Nanobody substitutions against an Entotheonella LigA domain protein

The starting design was a 121-residue nanobody modelled against a largely helical site on the extradiol ring-cleavage dioxygenase LigAB LigA subunit domain-containing protein from Entotheonella. All structures and binding outcomes here were computed predictions, and none was measured.

Target sequence, possibly one domain of the protein: MKETTPNALTEADILDHVISPHRPGLPPEFARNILDLRFDQTALKRMNDLAEKNRADTLSASERAEMEKYMRVGQFLNLLQAKARVSLHEPSAPL

Starting nanobody: QVQLQESGGGLVQPGGSLRLSCAASGRSLRFYSMSWFRQAPGKEREFVAVAFALSGTTFYADSVQGRFTVSRDDAKNTVYLQMNSLKPEDTAVYYCAIALFFYPGDSIDYWGQGTQVTVSA

The predicted pose of the binder on its target:
Amino acid sequence: MKETTPNALTEADILDHVISPHRPGLPPEFARNILDLRFDQTALKRMNDLAEKNRADTLSASERAEMEKYMRVGQFLNLLQAKARVSLHEPSAPL
Amino acid sequence: QVQLQESGGGLVQPGGSLRLSCAASGRSLRFYSMSWFRQAPGKEREFVAVAFALSGTTFYADSVQGRFTVSRDDAKNTVYLQMNSLKPEDTAVYYCAIALFFYPGDSIDYWGQGTQVTVSA
């Protein structure tokens, strides 16, 4: 079995060490506010457009870089909301 | 088009182990978060584990934390689920699933066919 090594430290990797997503500790009101965070409609429309281009194999280099930024922010949001769910004694599942 | 095929399911006794694999065809999964879900009879499908794209960060449902390990091999276009210390409650059809963004409120881009895991004495 060949190991695949991540190439670069990302913001999500750093935030995992800050957030501790499996450990509770957020005040309940704050945790509920965190669970309401979403990409807004402008971001969602752009993300959908990038996804379509990815499926069609028509992404430019700059669009690929843009897509990766949305991916990293989404990963961060998942970690943050996992901690919020655990802090509310709920299942930590992201979807 | 992407097609996902799970394998490695089967019958195992409590406390046993299984390793599930999910291979993709059609295109590289390097930019997709690769995940596992499961559905027991009469229950809703539930999240099990994810290996995020790019970072490789893993995350697990509370019910499997410490017992299951998800991993990915981008060169082979494959995601794995190592399941240890299996319990009867783990009995379900296991699906691999991939999503480009894998964020709250998003949907899964592609689902696999599912593989049965049965844990019983």

Numbering is sequential along each chain and follows no antibody scheme, and all substitutions were in the binder. Its CDR3 laid L100, F101, F102 and Y103 across target residues including F39, M47, M67, M71 and L95. In CDR1, R27 and Y32 hydrogen-bonded to target N54, while in CDR2, L54 rested on target E68 and M71, and F59 lay among target P21, H22, A82, S92 and P94. This was the first working design.

1. Y110M left predicted binding about the same and was not kept. The CDR3 tyrosine had only grazed target R55, and methionine found no lasting partner, so there was probably little to lose.

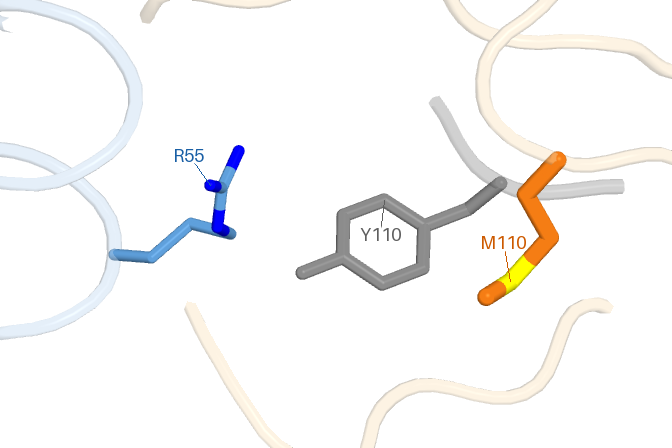
Y110M beside target R55, with the old side chain gray, the new one orange and the target blue. Each close-up shows one of several predicted models, with close polar atoms joined by dashes; the text goes by what most predictions agree on, which may be fewer bonds.

2. F59I+F102D was inferior by the score. The candidate could not be placed reliably, so its contacts were unknown. Both phenylalanines had touched target P94, and F102 also met L95, a nonpolar spot that may suit aspartate poorly, but either substitution could have been responsible.

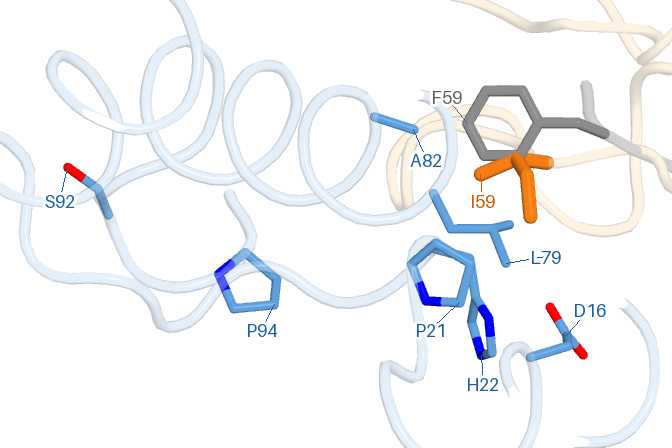
F59I with target P21, H22, A82, S92 and P94.

3. L54W+Y103R was expected to hurt binding. No dependable binding mode emerged. Tryptophan may have crowded target E68 and M71, or arginine's charge may have been unwelcome where the tyrosine had met target F39, L44 and M47.

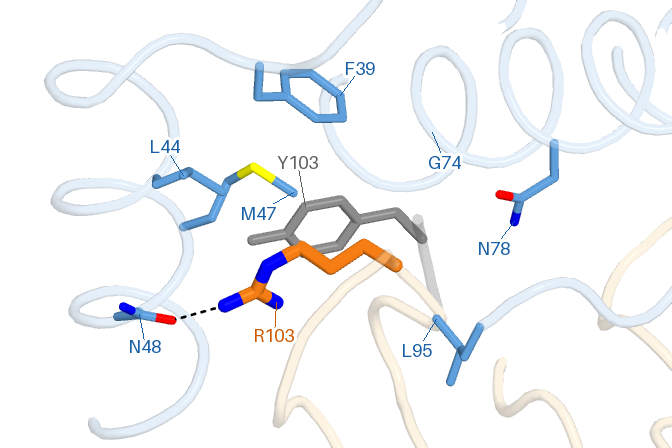
Y103R with target F39, L44 and M47.

4. F31Y+S33T+D106N was predicted to strengthen binding and became the working design. In CDR1, Y31 kept the ring's contacts with target R64, M67, E68 and M71 and added a hydrogen bond to E68. Binder positions 33 and 106 still only brushed target Q75 and L95, respectively. The new hydroxyl was a plausible cause, though it was not tested alone.

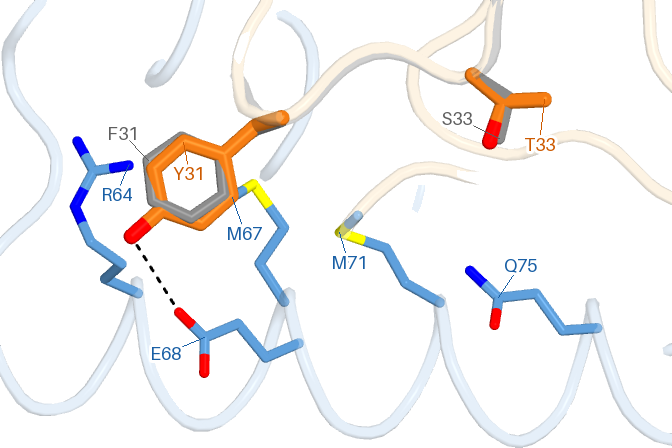
F31Y+S33T with target R64, M67, E68, M71 and Q75.

5. F52Y+L54G was superior by the score and was carried forward. Binder Y52 stayed against target N78 but left Q75. Position 54 gave up target E68 and M71, and the nanobody shifted, bringing the glycine near target T10, A12 and D13 and binder T57 onto target P21 and L79. Removing the leucine may have let CDR2 settle differently, although the tyrosine's share was unknown.

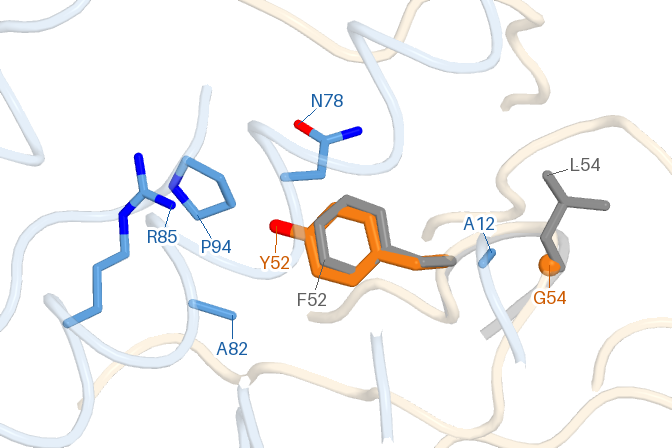
F52Y+L54G with target A12, N78 and A82, the old binder overlaid on the new pose.

6. G105A+N106D was predicted to weaken binding greatly. In the working design, the G105 backbone and N106 of CDR3 both hydrogen-bonded to target N48, whereas the candidate had no trustworthy placement. An extra methyl group, a negative charge or both may have disturbed this stretch of loop.

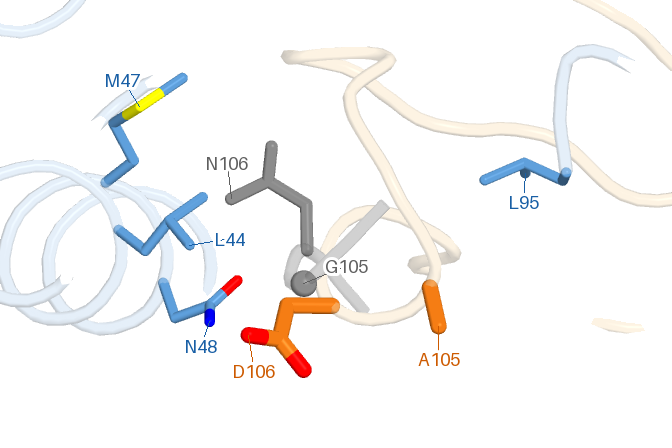
G105A+N106D laid onto the earlier design's pose, near target L44, M47 and N48.

7. R27F was inferior by the score. The arginine had hydrogen-bonded to the backbone of target N54 and R55, while phenylalanine, with no side-chain donor, merely leaned on R55. The nanobody moved and its Y32 lost a bond to target N54. New CDR1 links to target E68 apparently did not compensate.

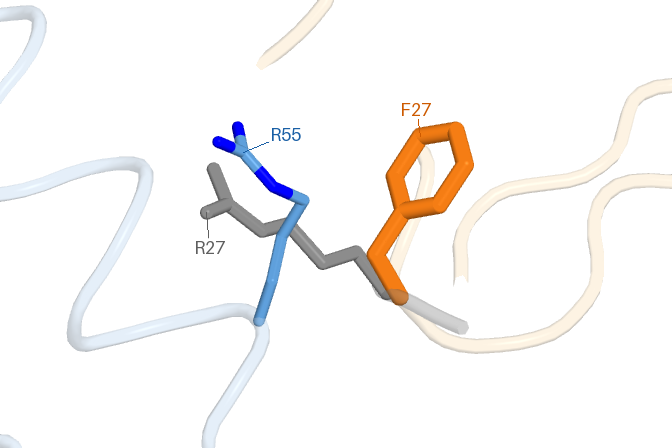
R27F beside target R55, the old binder overlaid on the new pose.

8. Y103S was expected to hurt. The tyrosine had lain against target R38, F39, L44 and L77 and hydrogen-bonded to the L37 backbone. Serine only skimmed target F39 and L95, suggesting that a hydroxyl was of little use without the ring's reach and surface.

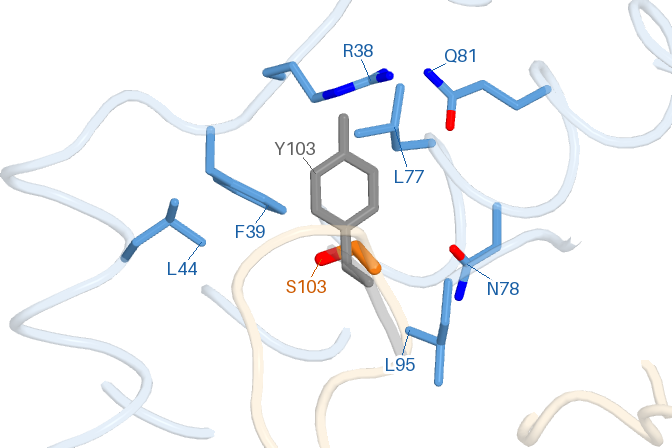
Y103S with target R38, F39, L44 and L77.

9. N106D+S107Y was far inferior by the score. Both CDR3 positions lost their hydrogen bonds to target N48: aspartate made no stable contact, and tyrosine simply rested against N48. This again suggested that those bonds mattered, though N106D was never tried alone.

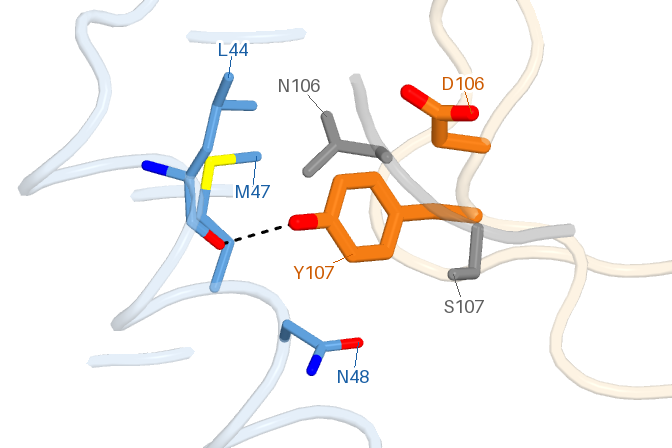
N106D+S107Y with target L44, M47 and N48.

10. G105R was predicted to weaken binding sharply. The glycine's backbone bond to target N48 disappeared, and the arginine ended up near target R38. Repulsion between the positive charges probably added to the cost of fitting a side chain here.

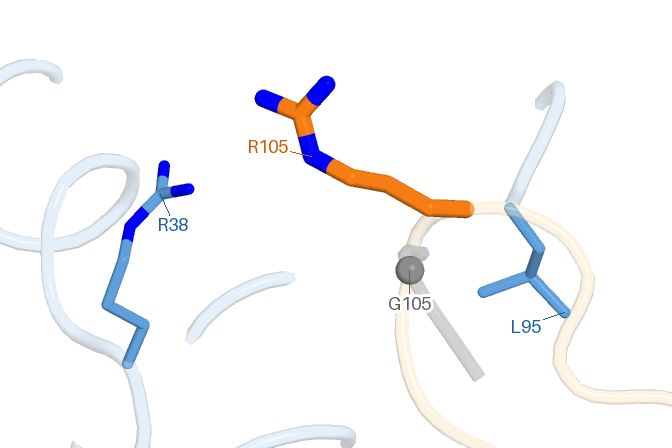
G105R with target R38 and L95, the old binder overlaid on the new pose.

11. R30K+T57R+F102I was expected to hurt badly. Binder R30 had hydrogen-bonded to target T4, T57 had sat against target P21 and L79, and F102 against target P94 and L95. A long, charged side chain may have suited the nonpolar surroundings of position 57 poorly, but the modelled complex was too uncertain to single out a cause.

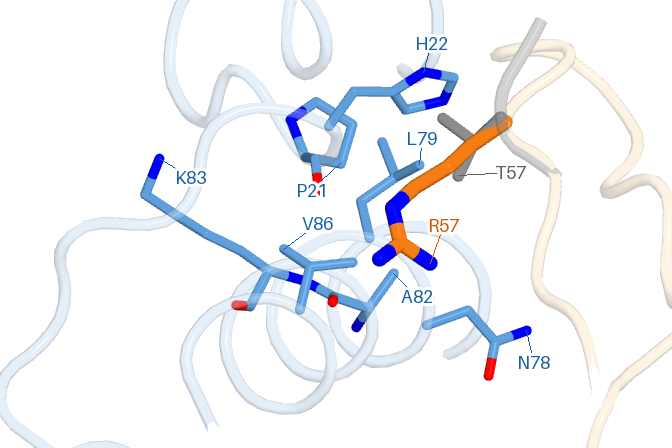
T57R laid onto the earlier design's pose, near target P21, H22 and L79.

12. Y31L+G56T+Y110L was inferior by the score. Binder L31 kept target M71 but lost the tyrosine's contact with M1 and its hydrogen bond to T4. Binder T56 hardly reached target D13, and L110 let go of target R55, on which Y110 had come to rest. Losing either tyrosine could have contributed.

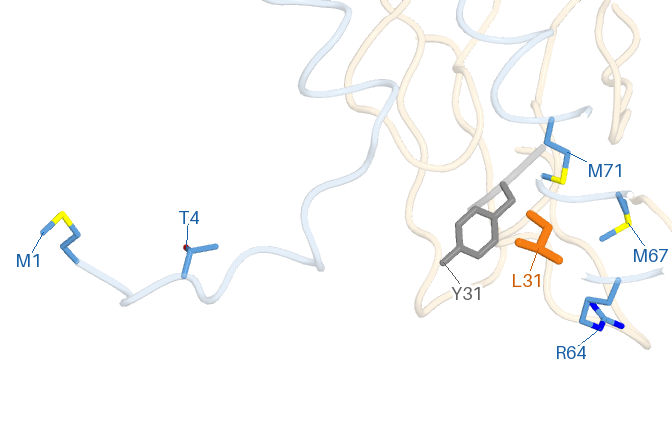
Y31L with target M1, T4 and M71.

13. L100Q was predicted to weaken binding considerably. The CDR3 leucine had touched target N54 and M71; glutamine hydrogen-bonded to N54 and touched M67 and M71, so the local contacts did not explain the drop. Burying a polar amide beside methionines may have been costly, and binder Y31 also lost target M71.

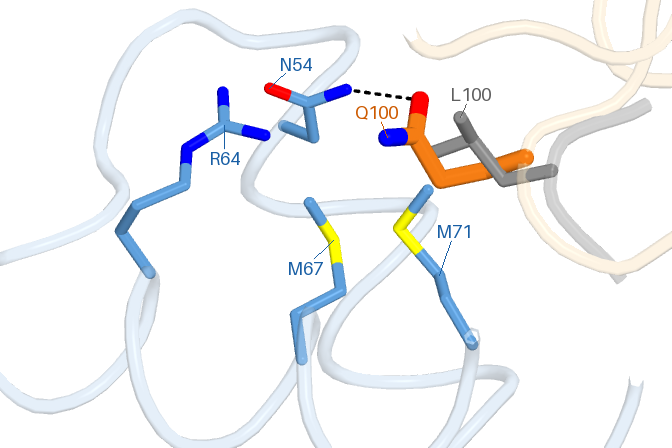
L100Q with target N54, M67 and M71.

14. F59W+P104I was far inferior by the score. Binder F59 had by then lain against target R85, V86 and P94, and P104 against target L95. The candidate found no reliable position, leaving open whether the larger ring or the loss of proline's constraint on CDR3 was at fault.

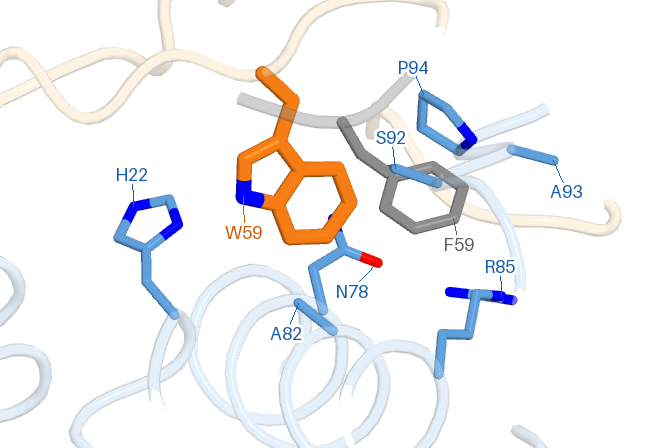
F59W with target A82, R85, S92 and P94.

15. R30F was expected to hurt. In CDR1, a hydrogen bond to target T4 gave way to simple contact with the ring, and binder T57 and F59 parted from target P21 and R85, respectively. The target's N-terminal stretch may have preferred a polar partner.

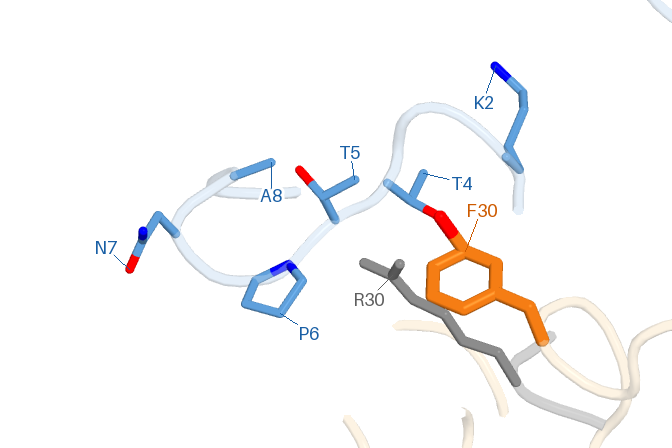
R30F with target K2, T4, T5 and P6.

16. G105L was predicted to weaken binding greatly. Leucine pressed against target N48 in place of the backbone hydrogen bond, and the nanobody shifted. Since a neutral side chain fared poorly too, lack of room or a need for glycine's flexibility seemed a better general explanation than charge.

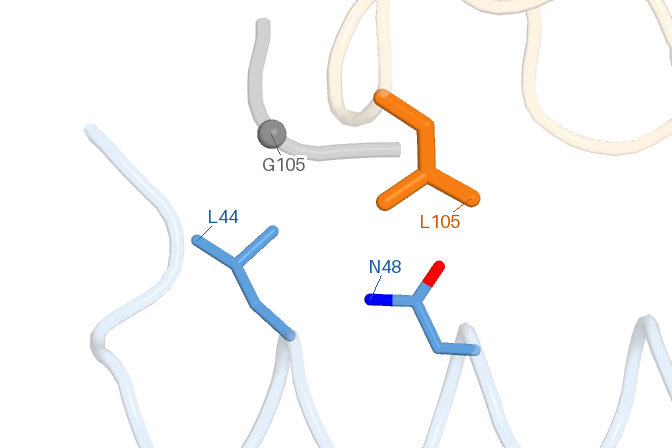
G105L with target L44 and N48.

17. G54L+Y103P was expected to hurt severely. The restored leucine returned to target E68 and M71 as the pose changed. Proline made a backbone hydrogen bond to target N78 and touched L95, but abandoned the tyrosine's site at target L37, R38, F39, L44 and L77. That loss echoed Y103S, though the leucine may have shared the blame.

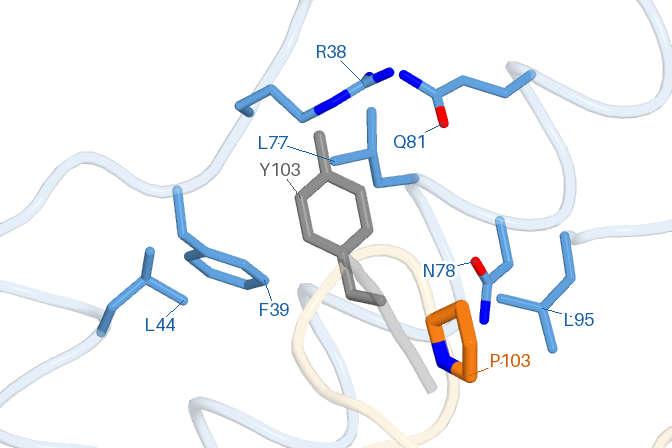
Y103P with target R38, F39, L44, N78 and L95.

18. F59E was predicted to strengthen binding and was kept. The CDR2 ring had lain against target R85, V86 and P94. Glutamate instead formed a salt bridge with R85, hydrogen-bonded to S92 and touched A82, while the binder's Y60 backbone also bonded to target S92. Matching the arginine's charge probably served better than covering it with a ring.

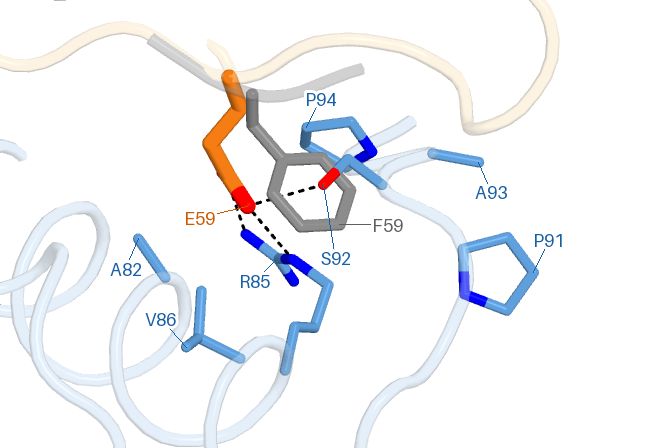
F59E with target A82, R85, V86, S92 and P94.

The best design overall was F31Y+S33T+F52Y+L54G+F59E+D106N. It was far superior to the start by the score, and its interface was modelled with confidence.

Final nanobody: QVQLQESGGGLVQPGGSLRLSCAASGRSLRYYTMSWFRQAPGKEREFVAVAYAGSGTTEYADSVQGRFTVSRDDAKNTVYLQMNSLKPEDTAVYYCAIALFFYPGNSIDYWGQGTQVTVSA

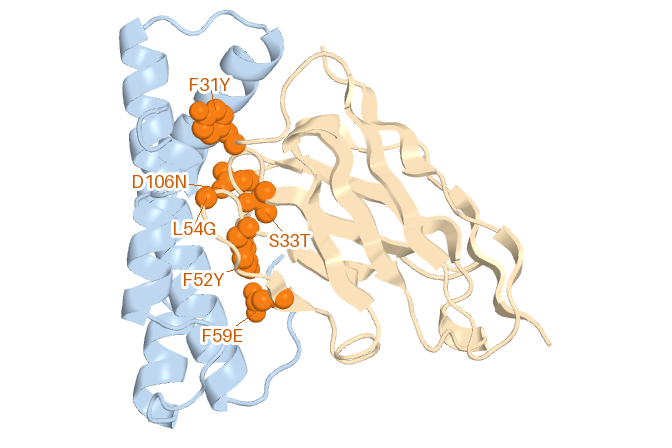
The final complex, with the target pale blue, the binder pale orange and side chains that differ from the start as orange spheres.

The predictions favored a binder with a hydrophobic CDR3 core: L100 and F101 against target M67 and M71, F102 against target P94 and L95, and a full tyrosine at 103 reaching target L37, F39 and L44. Beside that core, they favored glycine at 105, which joined binder N106 and S107 in hydrogen-bonding to target N48.

Around the core, they favored matched polar groups: a donor such as binder R27 for the backbone of target N54 and R55, arginine over phenylalanine at binder position 30, and an acid at 59 for target R85. Binder D109 also paired with target R55 but was never varied. Tyrosines at binder positions 31 and 52 and a glycine at 54, whose backbone finally bonded to target T10 and D13, were supported only in combination with other substitutions. The changes to avoid, by these predictions, were adding a side chain at binder position 105, breaking the bonds to target N48, shrinking binder Y103, putting a polar amide at 100, and trading CDR1's hydrogen-bond donors for nonpolar rings.